# Side-chain preferences of a minibinder against a DUF2384 protein

A phenylalanine at the end of a helix marks the site considered here, on a DUF2384 domain-containing protein from Chitinophagaceae. Other aromatic rings and several charged side chains share this surface, which faces a helical minibinder of 76 residues. All structures and binding effects described here are predicted by computation rather than measured.

Target sequence: MSLPSNDTAAVKKIYKQYASFIQSDEENILSEPDAMYATAFNDMVIIANYDKDYAAGLLDVSYKTVTRYQKEEKKFSALQSDYILKTIVLFHKGVKVFGNNESFNRWLDKPAYGLGNIIPRSVITTVTGINFVMDELNRIEHGDLA

Starting binder sequence: SVDVTKLSPQGVVDFVADADVEDPTDAGFDAALATVRQLFEVAEYFSGSDRKRARALAAYLRGKVRYDRRQARARQ

A model of the two together, with the target as the first chain:
């Protein structure tokens, strides 16, 4: 019955930190976050279970740049901050639909028929692609049933 | 090979997330759709959000199998 509590607890704590953005009703009015401190990078890495060098590349920087920003208590750009937020929201929804991170990651890596056999992982490198995949997850969640 | 009628709610999620049709013949697709019908049946033993999720994923897998069948036929 025991679960890996440290990772699970960290994930829950992060989702609580971002709860207002995860609540969907007001997202289109207040969708862009204020610029975030570079420590928010760690939140994205934990939530998505990303390799750190890969994750830094998603923000168009090296991991060395990320660690420097963290030491200097610098903020990311608005664009980088929005990408981090959208990734956290994406994984929250994906884990809700697929029950756990591993199953959602497996779905991300296979052609998704509702996206015309696009591999979702290949398009979530941009906020536009994240929004595209979010729409598909909403369709799956609601079953698109009559 | 997995007996889907015995799956837990998480077992259904894992099954759908990993699902692929290995046999691209009409018989293989028919067997996949039979498995989907069994997933809908097992989902009715669940309650609350577990039932809703299992139904949604069974419907998703049904769509995937139908799409893959159309793609396989188009290659002929």

Edited residues always belong to the binder, and their contact partners to the target. Each variant is built on and compared with the running best, initially the starting design.

## 1. p.Asp14Thr + p.Lys64Thr

Asp14, in helix 1, hydrogen-bonds to the target's Asn100 and Ser103 and forms a salt bridge with Arg106, while Lys64, in helix 3, rests against Tyr113. With threonine at both positions, predicted affinity falls sharply. No reliable bound arrangement emerges. Threonine lacks both aspartate's charge and lysine's reach, and either loss could be responsible.

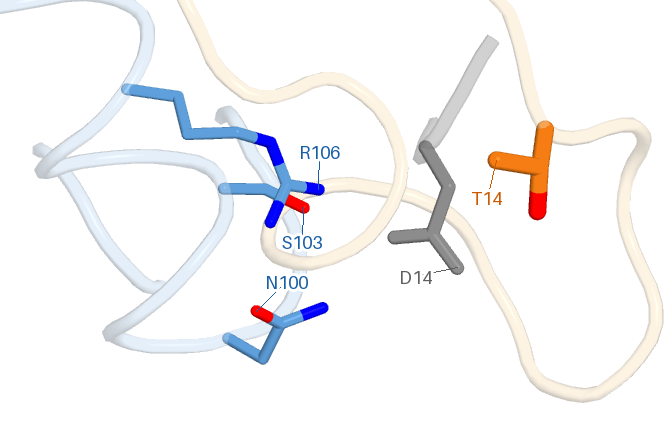
The p.Asp14Thr edit on the earlier pose, with the old side chain gray, the new one orange, and target Asn100, Ser103 and Arg106 blue. Dashes in these pictures mark polar contacts in a single prediction; the discussion ignores those that don't recur across predictions.

## 2. p.Gln10Tyr + p.Val13Tyr + p.Tyr60Trp

In helix 1, Gln10 grazes the target around Phe98, and Val13 leans on that ring. Tyr60, in helix 3, hydrogen-bonds to Trp107 and nestles among Trp107, Tyr113 and Ile140. The variant is predicted to bind far worse and cannot be placed with confidence. Every replacement is larger, so crowding is plausible.

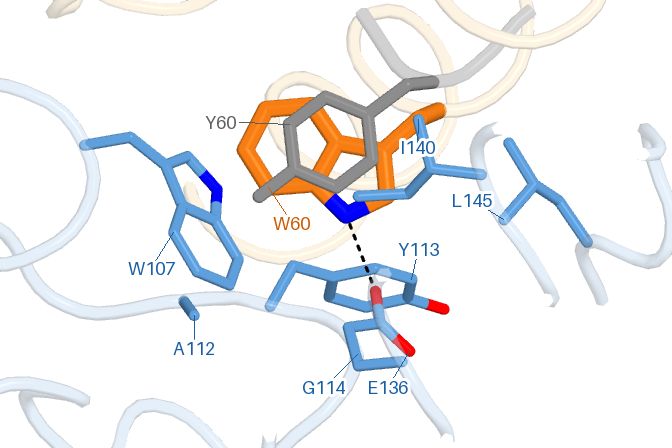
The p.Tyr60Trp edit among target residues including Trp107, Tyr113 and Ile140.

## 3. p.Val13Ser + p.Asp18Leu

Val13 touches the target's Phe98. Further along helix 1, Asp18 forms a salt bridge with Arg106 and a backbone hydrogen bond with Lys110. The predicted effect is strongly negative, and the complex is poorly defined. Serine may cover the ring inadequately, while leucine cannot complement arginine's charge.

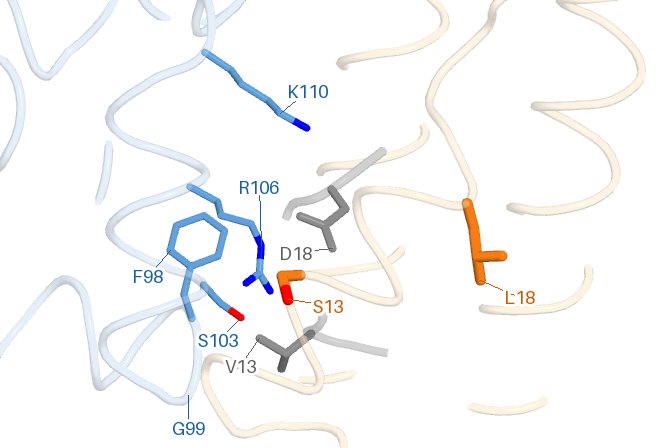
The p.Val13Ser + p.Asp18Leu edits on the earlier pose, with target Phe98, Arg106 and Lys110.

## 4. p.Asp14Val + p.Ala17Leu + p.Lys52Leu

Asp14 engages the target's Asn100, Ser103 and Arg106, and Ala17, a helical turn away, touches Ser103. Lys52, in helix 3, has no lasting partner. Predicted affinity falls steeply, leaving no trustworthy pose. Removing the position 14 carboxylate is a likely cause, although the accompanying edits may contribute.

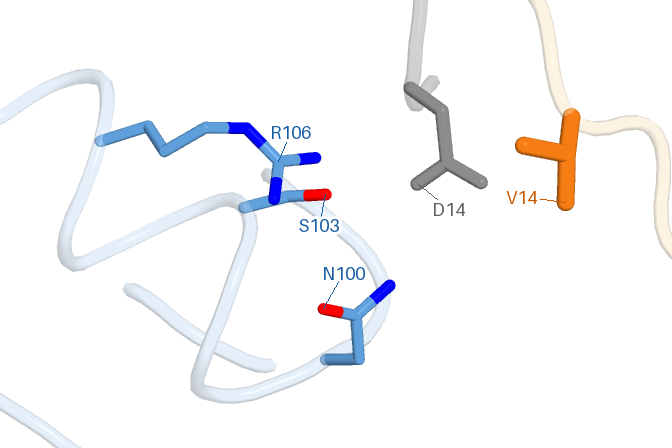
The p.Asp14Val edit on the earlier pose, beside target Asn100, Ser103 and Arg106.

## 5. p.Asp18Ala + p.Tyr60Ile

Asp18 pairs with the target's Arg106, and Tyr60 lies against Trp107, Tyr113 and Ile140. This combination is predicted to bind much worse, with its placement uncertain. Alanine cannot form a salt bridge, and isoleucine, though hydrophobic, offers neither a flat ring nor a hydroxyl. Either helix may therefore lose its hold.

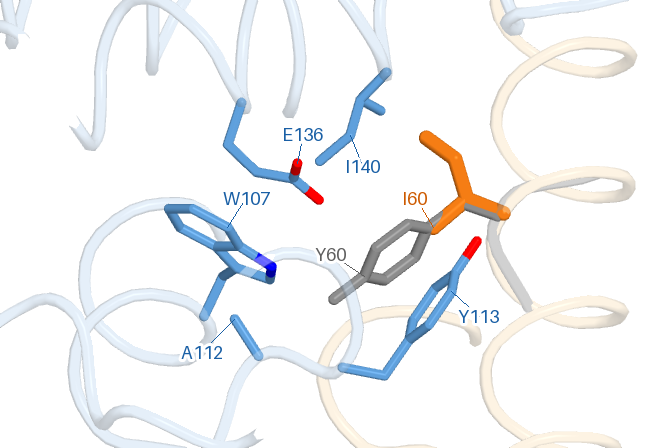
The p.Tyr60Ile edit on the earlier pose, near target Trp107, Tyr113 and Ile140.

## 6. p.Gln10Ala + p.Val13Thr

Gln10 only brushes the target's Phe98, Gly99, Asn100 and Ser103, whereas Val13 sits against Phe98. Predicted affinity rises, and this variant becomes the running best. Ala10 makes no persistent contact, but Thr13 retains Phe98 and adds a hydrogen bond to Asn100. A hydroxyl on a valine-like shape may suit this boundary between nonpolar and polar surface, though neither edit is tested alone.

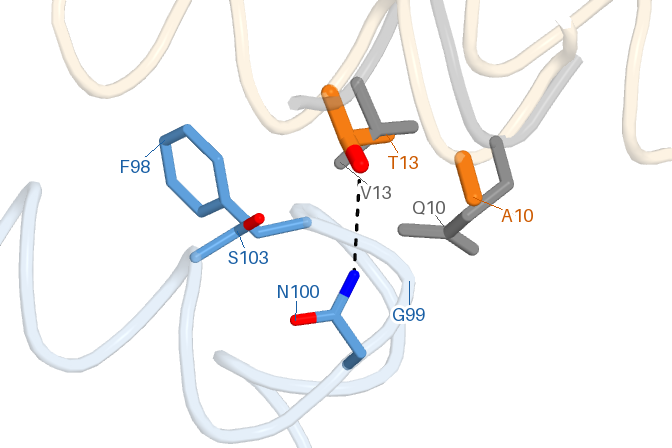
The p.Gln10Ala + p.Val13Thr edits facing target Phe98, Gly99, Asn100 and Ser103.

## 7. p.Ala10Gln + p.Tyr45Arg

Neither Ala10 nor Tyr45, in helix 2, consistently touches the target. The predicted effect is large and negative, and no dependable pose results. Lost contacts do not explain this. Arginine might disturb the binder's own fold, or glutamine might sit poorly beside Thr13.

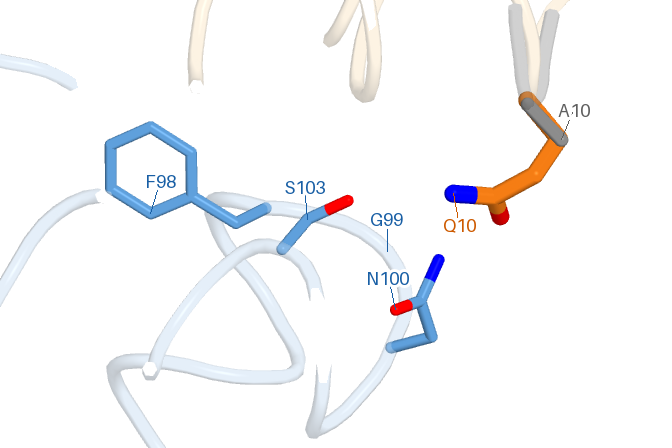
The p.Ala10Gln edit near target Phe98, Gly99, Asn100 and Ser103.

## 8. p.Asp18Tyr + p.Leu57Phe

Asp18 forms a salt bridge with the target's Arg106, while Leu57 meets Phe98 from helix 3. With aromatic rings at both positions, the binder is predicted to bind far worse. Its position is unresolved, but lost charge pairing and crowding around Phe98 are both reasonable explanations.

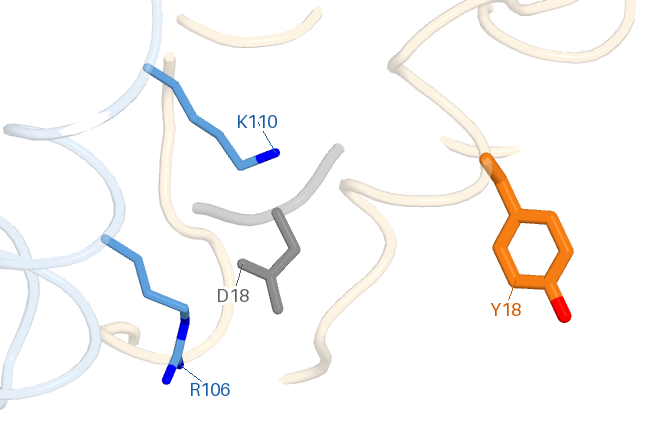
The p.Asp18Tyr edit on the earlier pose, beside target Arg106 and Lys110.

## 9. p.Ala17Ser + p.Arg62His

Ala17 touches the target's Ser103, and Arg62, in helix 3, has no regular partner. Predicted affinity falls substantially. Ser17 nevertheless keeps the Ser103 contact and gains a hydrogen bond to Arg106, while His62 remains unengaged. The contacts leave the result unexplained; burying a hydroxyl may cost more than the bond repays, or histidine may weaken helix 3.

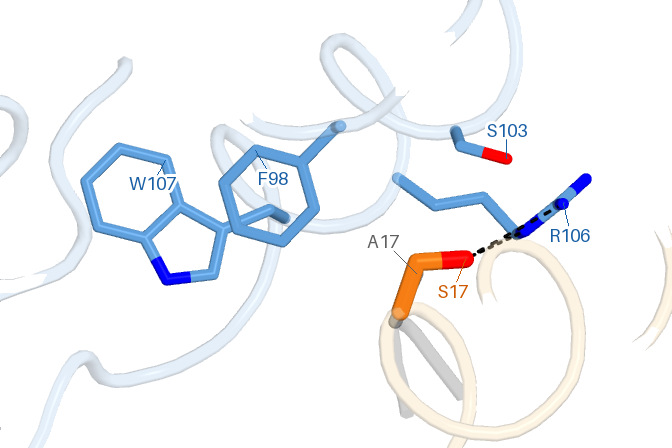
The p.Ala17Ser edit amid target Phe98, Ser103, Arg106 and Trp107.

## 10. p.Thr13Leu + p.Arg53Gln + p.Ala59Lys

Thr13 contacts the target's Phe98 and Asn100. In helix 3, Arg53 hydrogen-bonds to the Lys96 backbone and lies along Val97 and Gly99, whereas Ala59 lacks a stable contact. The predicted effect is strongly negative, with no convincing complex. Glutamine may be too short to replace arginine, or the larger residues at 13 and 59 may fit badly.

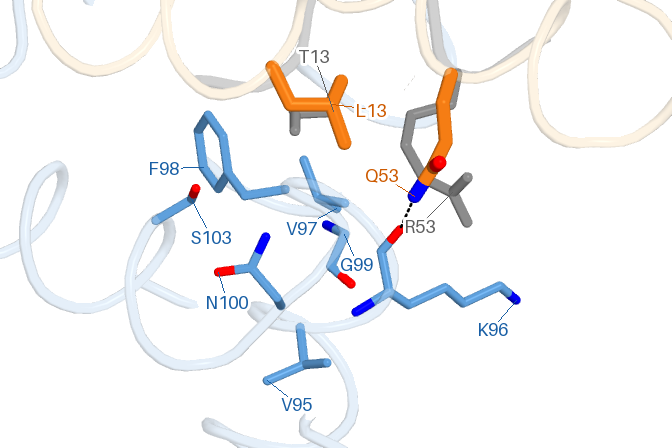
The p.Thr13Leu + p.Arg53Gln edits with target residues including Lys96, Phe98 and Asn100.

## 11. p.Ala17Ile + p.Asp26Glu

Ala17 reaches only the target's Ser103, and Asp26, in helix 2, makes no sustained contact. The variant is predicted to bind far better, and both edits are carried forward. Ile17 spans Phe98, Ser103 and Arg106, although Asp14 loses its hydrogen bond to Ser103. Since Glu26 stays unengaged, the likelier explanation is that isoleucine fills space alanine leaves open, but no variant separates the edits.

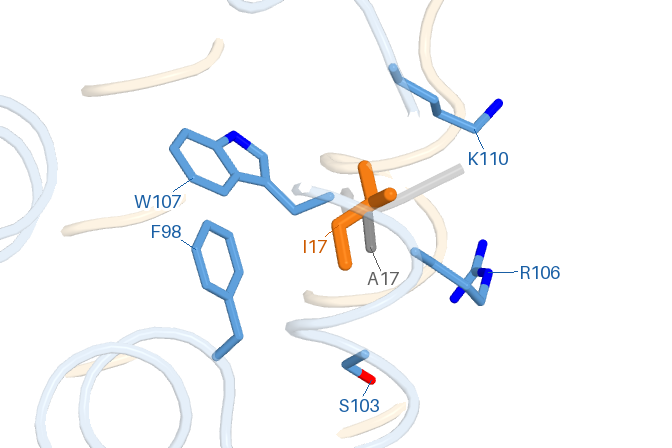
The p.Ala17Ile edit with target Phe98, Ser103, Arg106, Trp107 and Lys110.

## 12. p.Ala10Gln + p.Tyr45Arg

The edits of variant 7 recur on the new running best, where Ala10 and Tyr45 still lack steady partners. Predicted affinity again falls sharply. Here Gln10 hydrogen-bonds to the target's Asn100 and Ser103, Arg53 gains a bond to the Val97 backbone, and Arg45 makes no lasting contact. These additions cannot explain the decline, so suspicion remains on Arg45 or the pairing of Gln10 with Thr13.

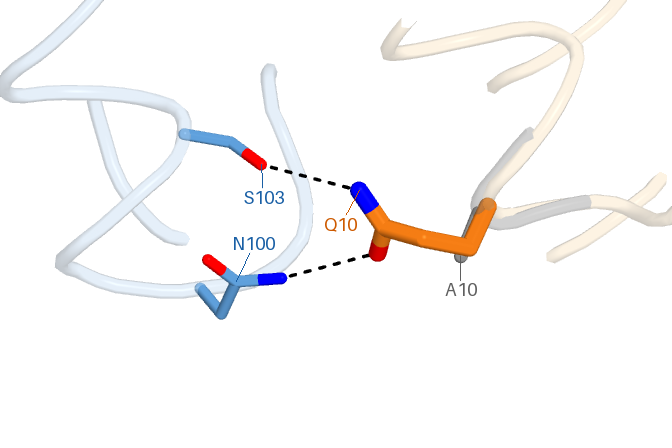
The p.Ala10Gln edit beside target Asn100 and Ser103.

## 13. p.Ile17Gln + p.Tyr60Ile

Ile17 lies against the target's Phe98, Ser103 and Arg106; Tyr60 bonds to Trp107 and touches Tyr113 and Ile140. The resulting design is predicted to bind much worse and has no reliable placement. A polar amide may suit the space beside Phe98 poorly, and, as in variant 5, the tyrosine's ring and hydroxyl are gone.

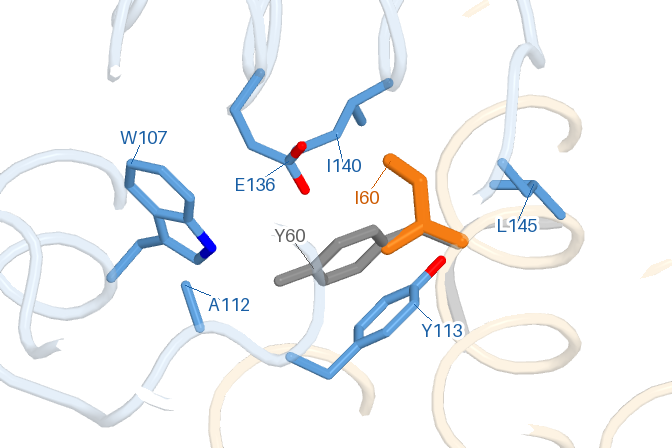
The p.Tyr60Ile edit on the earlier pose, with target Trp107, Tyr113, Ile140 and Leu145.

## 14. p.Ala10Gln + p.Thr13Val + p.Glu44Asp

Thr13 rests on the target's Phe98, while Ala10 and the helix 2 residue Glu44 have no consistent contacts. The predicted effect is positive, making this the running best. Gln10 hydrogen-bonds to Ser103 and the Phe98 backbone, Val13 keeps the ring contact, and Asp44 is unengaged. Elsewhere, Asp14 regains Ser103, and the binder's Arg55 forms a salt bridge with Asp144.

This reverses the edits of variant 6, suggesting that preferences at 10 and 13 depend on neighbours such as Ile17, although Asp44 could contribute indirectly.

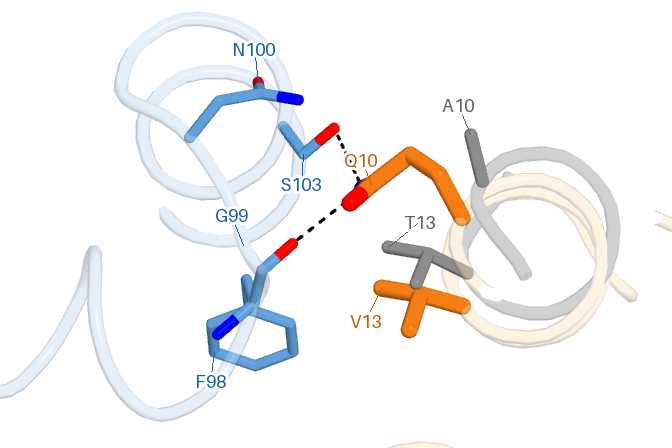
The p.Ala10Gln + p.Thr13Val edits facing target Phe98, Gly99, Asn100 and Ser103.

## 15. p.Gln10Met + p.Asp18Ala

Gln10 bonds to the target's Phe98 backbone and Ser103, and Asp18 now forms salt bridges with Arg106 and Lys110. Predicted affinity falls steeply, and the bound geometry becomes uncertain. Both replacements are nonpolar, so they probably remove polar attachments at either end of helix 1.

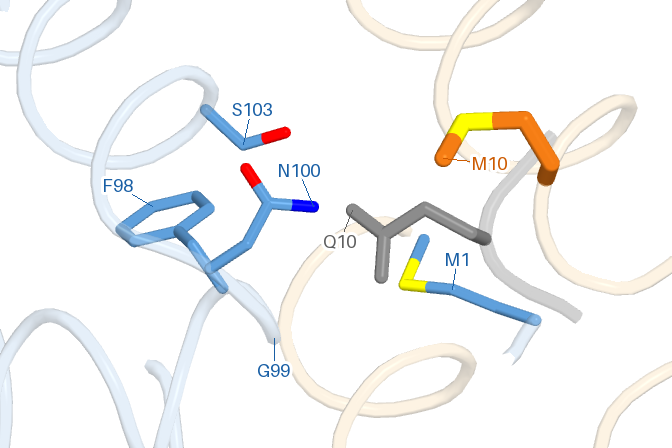
The p.Gln10Met edit near target residues including Phe98, Asn100 and Ser103.

## 16. p.Asp18Glu + p.Arg53Met + p.Lys64Gln

Asp18 pairs with the target's Arg106 and Lys110, Arg53 follows the stretch from Lys96 to Gly99, and Lys64 touches Tyr113. The predicted effect is strongly negative, with no credible pose. Glutamate preserves charge but alters reach, and methionine cannot reproduce arginine's hydrogen bond to the backbone. Any of the edits could be responsible.

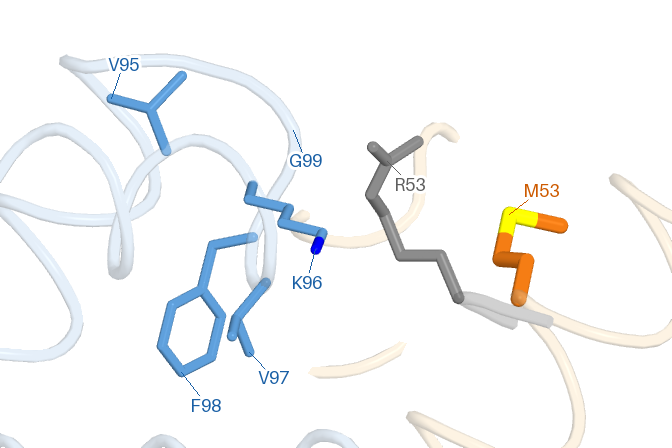
The p.Arg53Met edit on the earlier pose, alongside target Val95 through Gly99.

## 17. p.Asp18Leu + p.Leu57His

Asp18 holds the target's Arg106 and Lys110, and Leu57 adjoins Phe98. This variant is predicted to bind far worse. It adopts a different pose, in which neither new residue keeps contact with the target. Losing the acid while placing a polar ring beside Phe98 probably undermines the original arrangement.

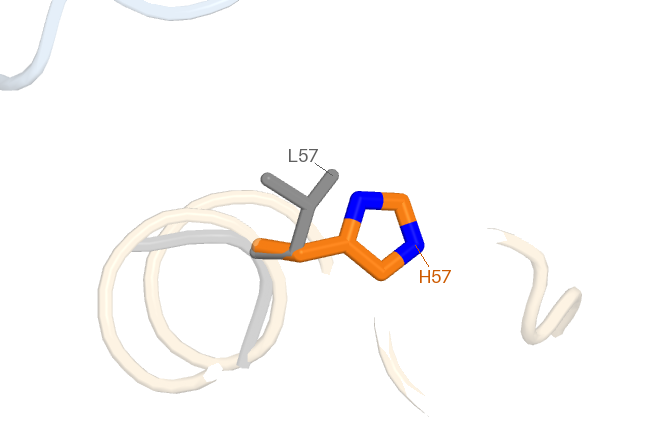
The p.Leu57His edit, with the old binder superimposed on the new pose and no target residue near enough to draw.

## What the target favors

Variant 14 is the best overall and is predicted to bind far better than the starting design, from which it differs by p.Ala17Ile + p.Asp26Glu + p.Glu44Asp. Its interface is modelled with confidence.

Final binder sequence: SVDVTKLSPQGVVDFVIDADVEDPTEAGFDAALATVRQLFEVADYFSGSDRKRARALAAYLRGKVRYDRRQARARQ

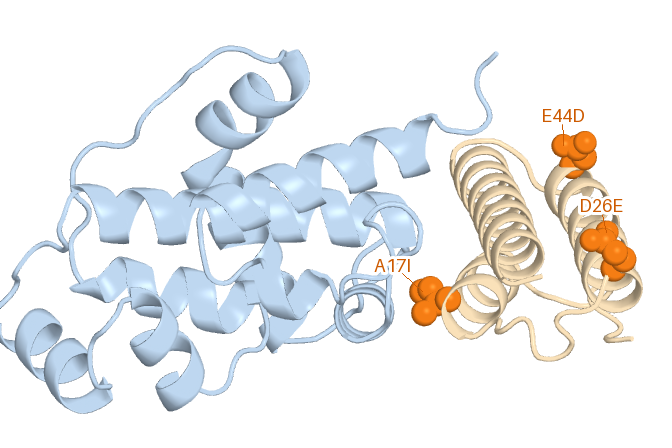
The final complex, with the target pale blue, the binder pale orange and side chains that differ from the start as orange spheres.

The predictions favor aliphatic side chains around the target's Phe98, supplied by Val13, Ile17 and Leu57, with Ile17 also reaching Ser103, Arg106 and Trp107. Threonine is accommodated at 13 alongside Ala10. Around this centre, helix 1 benefits from polar groups: Gln10 for Ser103 and the Phe98 backbone, Asp14 for Ser103 and Arg106, and Asp18 for Arg106 and Lys110.

On helix 3, the favored arrangement places Arg53 at the target's Lys96 backbone, Arg55 at Asp144, and Tyr60 among Trp107, Tyr113 and Ile140. The binder's Lys64 and Tyr67 also cover Tyr113, while the small Ala56 and Ala59 lie against Glu141 and Asp144, respectively.

Predicted affinity falls in variants that remove the acids at 14 or 18, put polar residues at 17, introduce rings at 13 or 57, or replace Tyr45, Arg53, Tyr60 or Lys64. Because edits always come in combination, these cautions are inferences, and an added hydrogen bond alone does not assure a better prediction.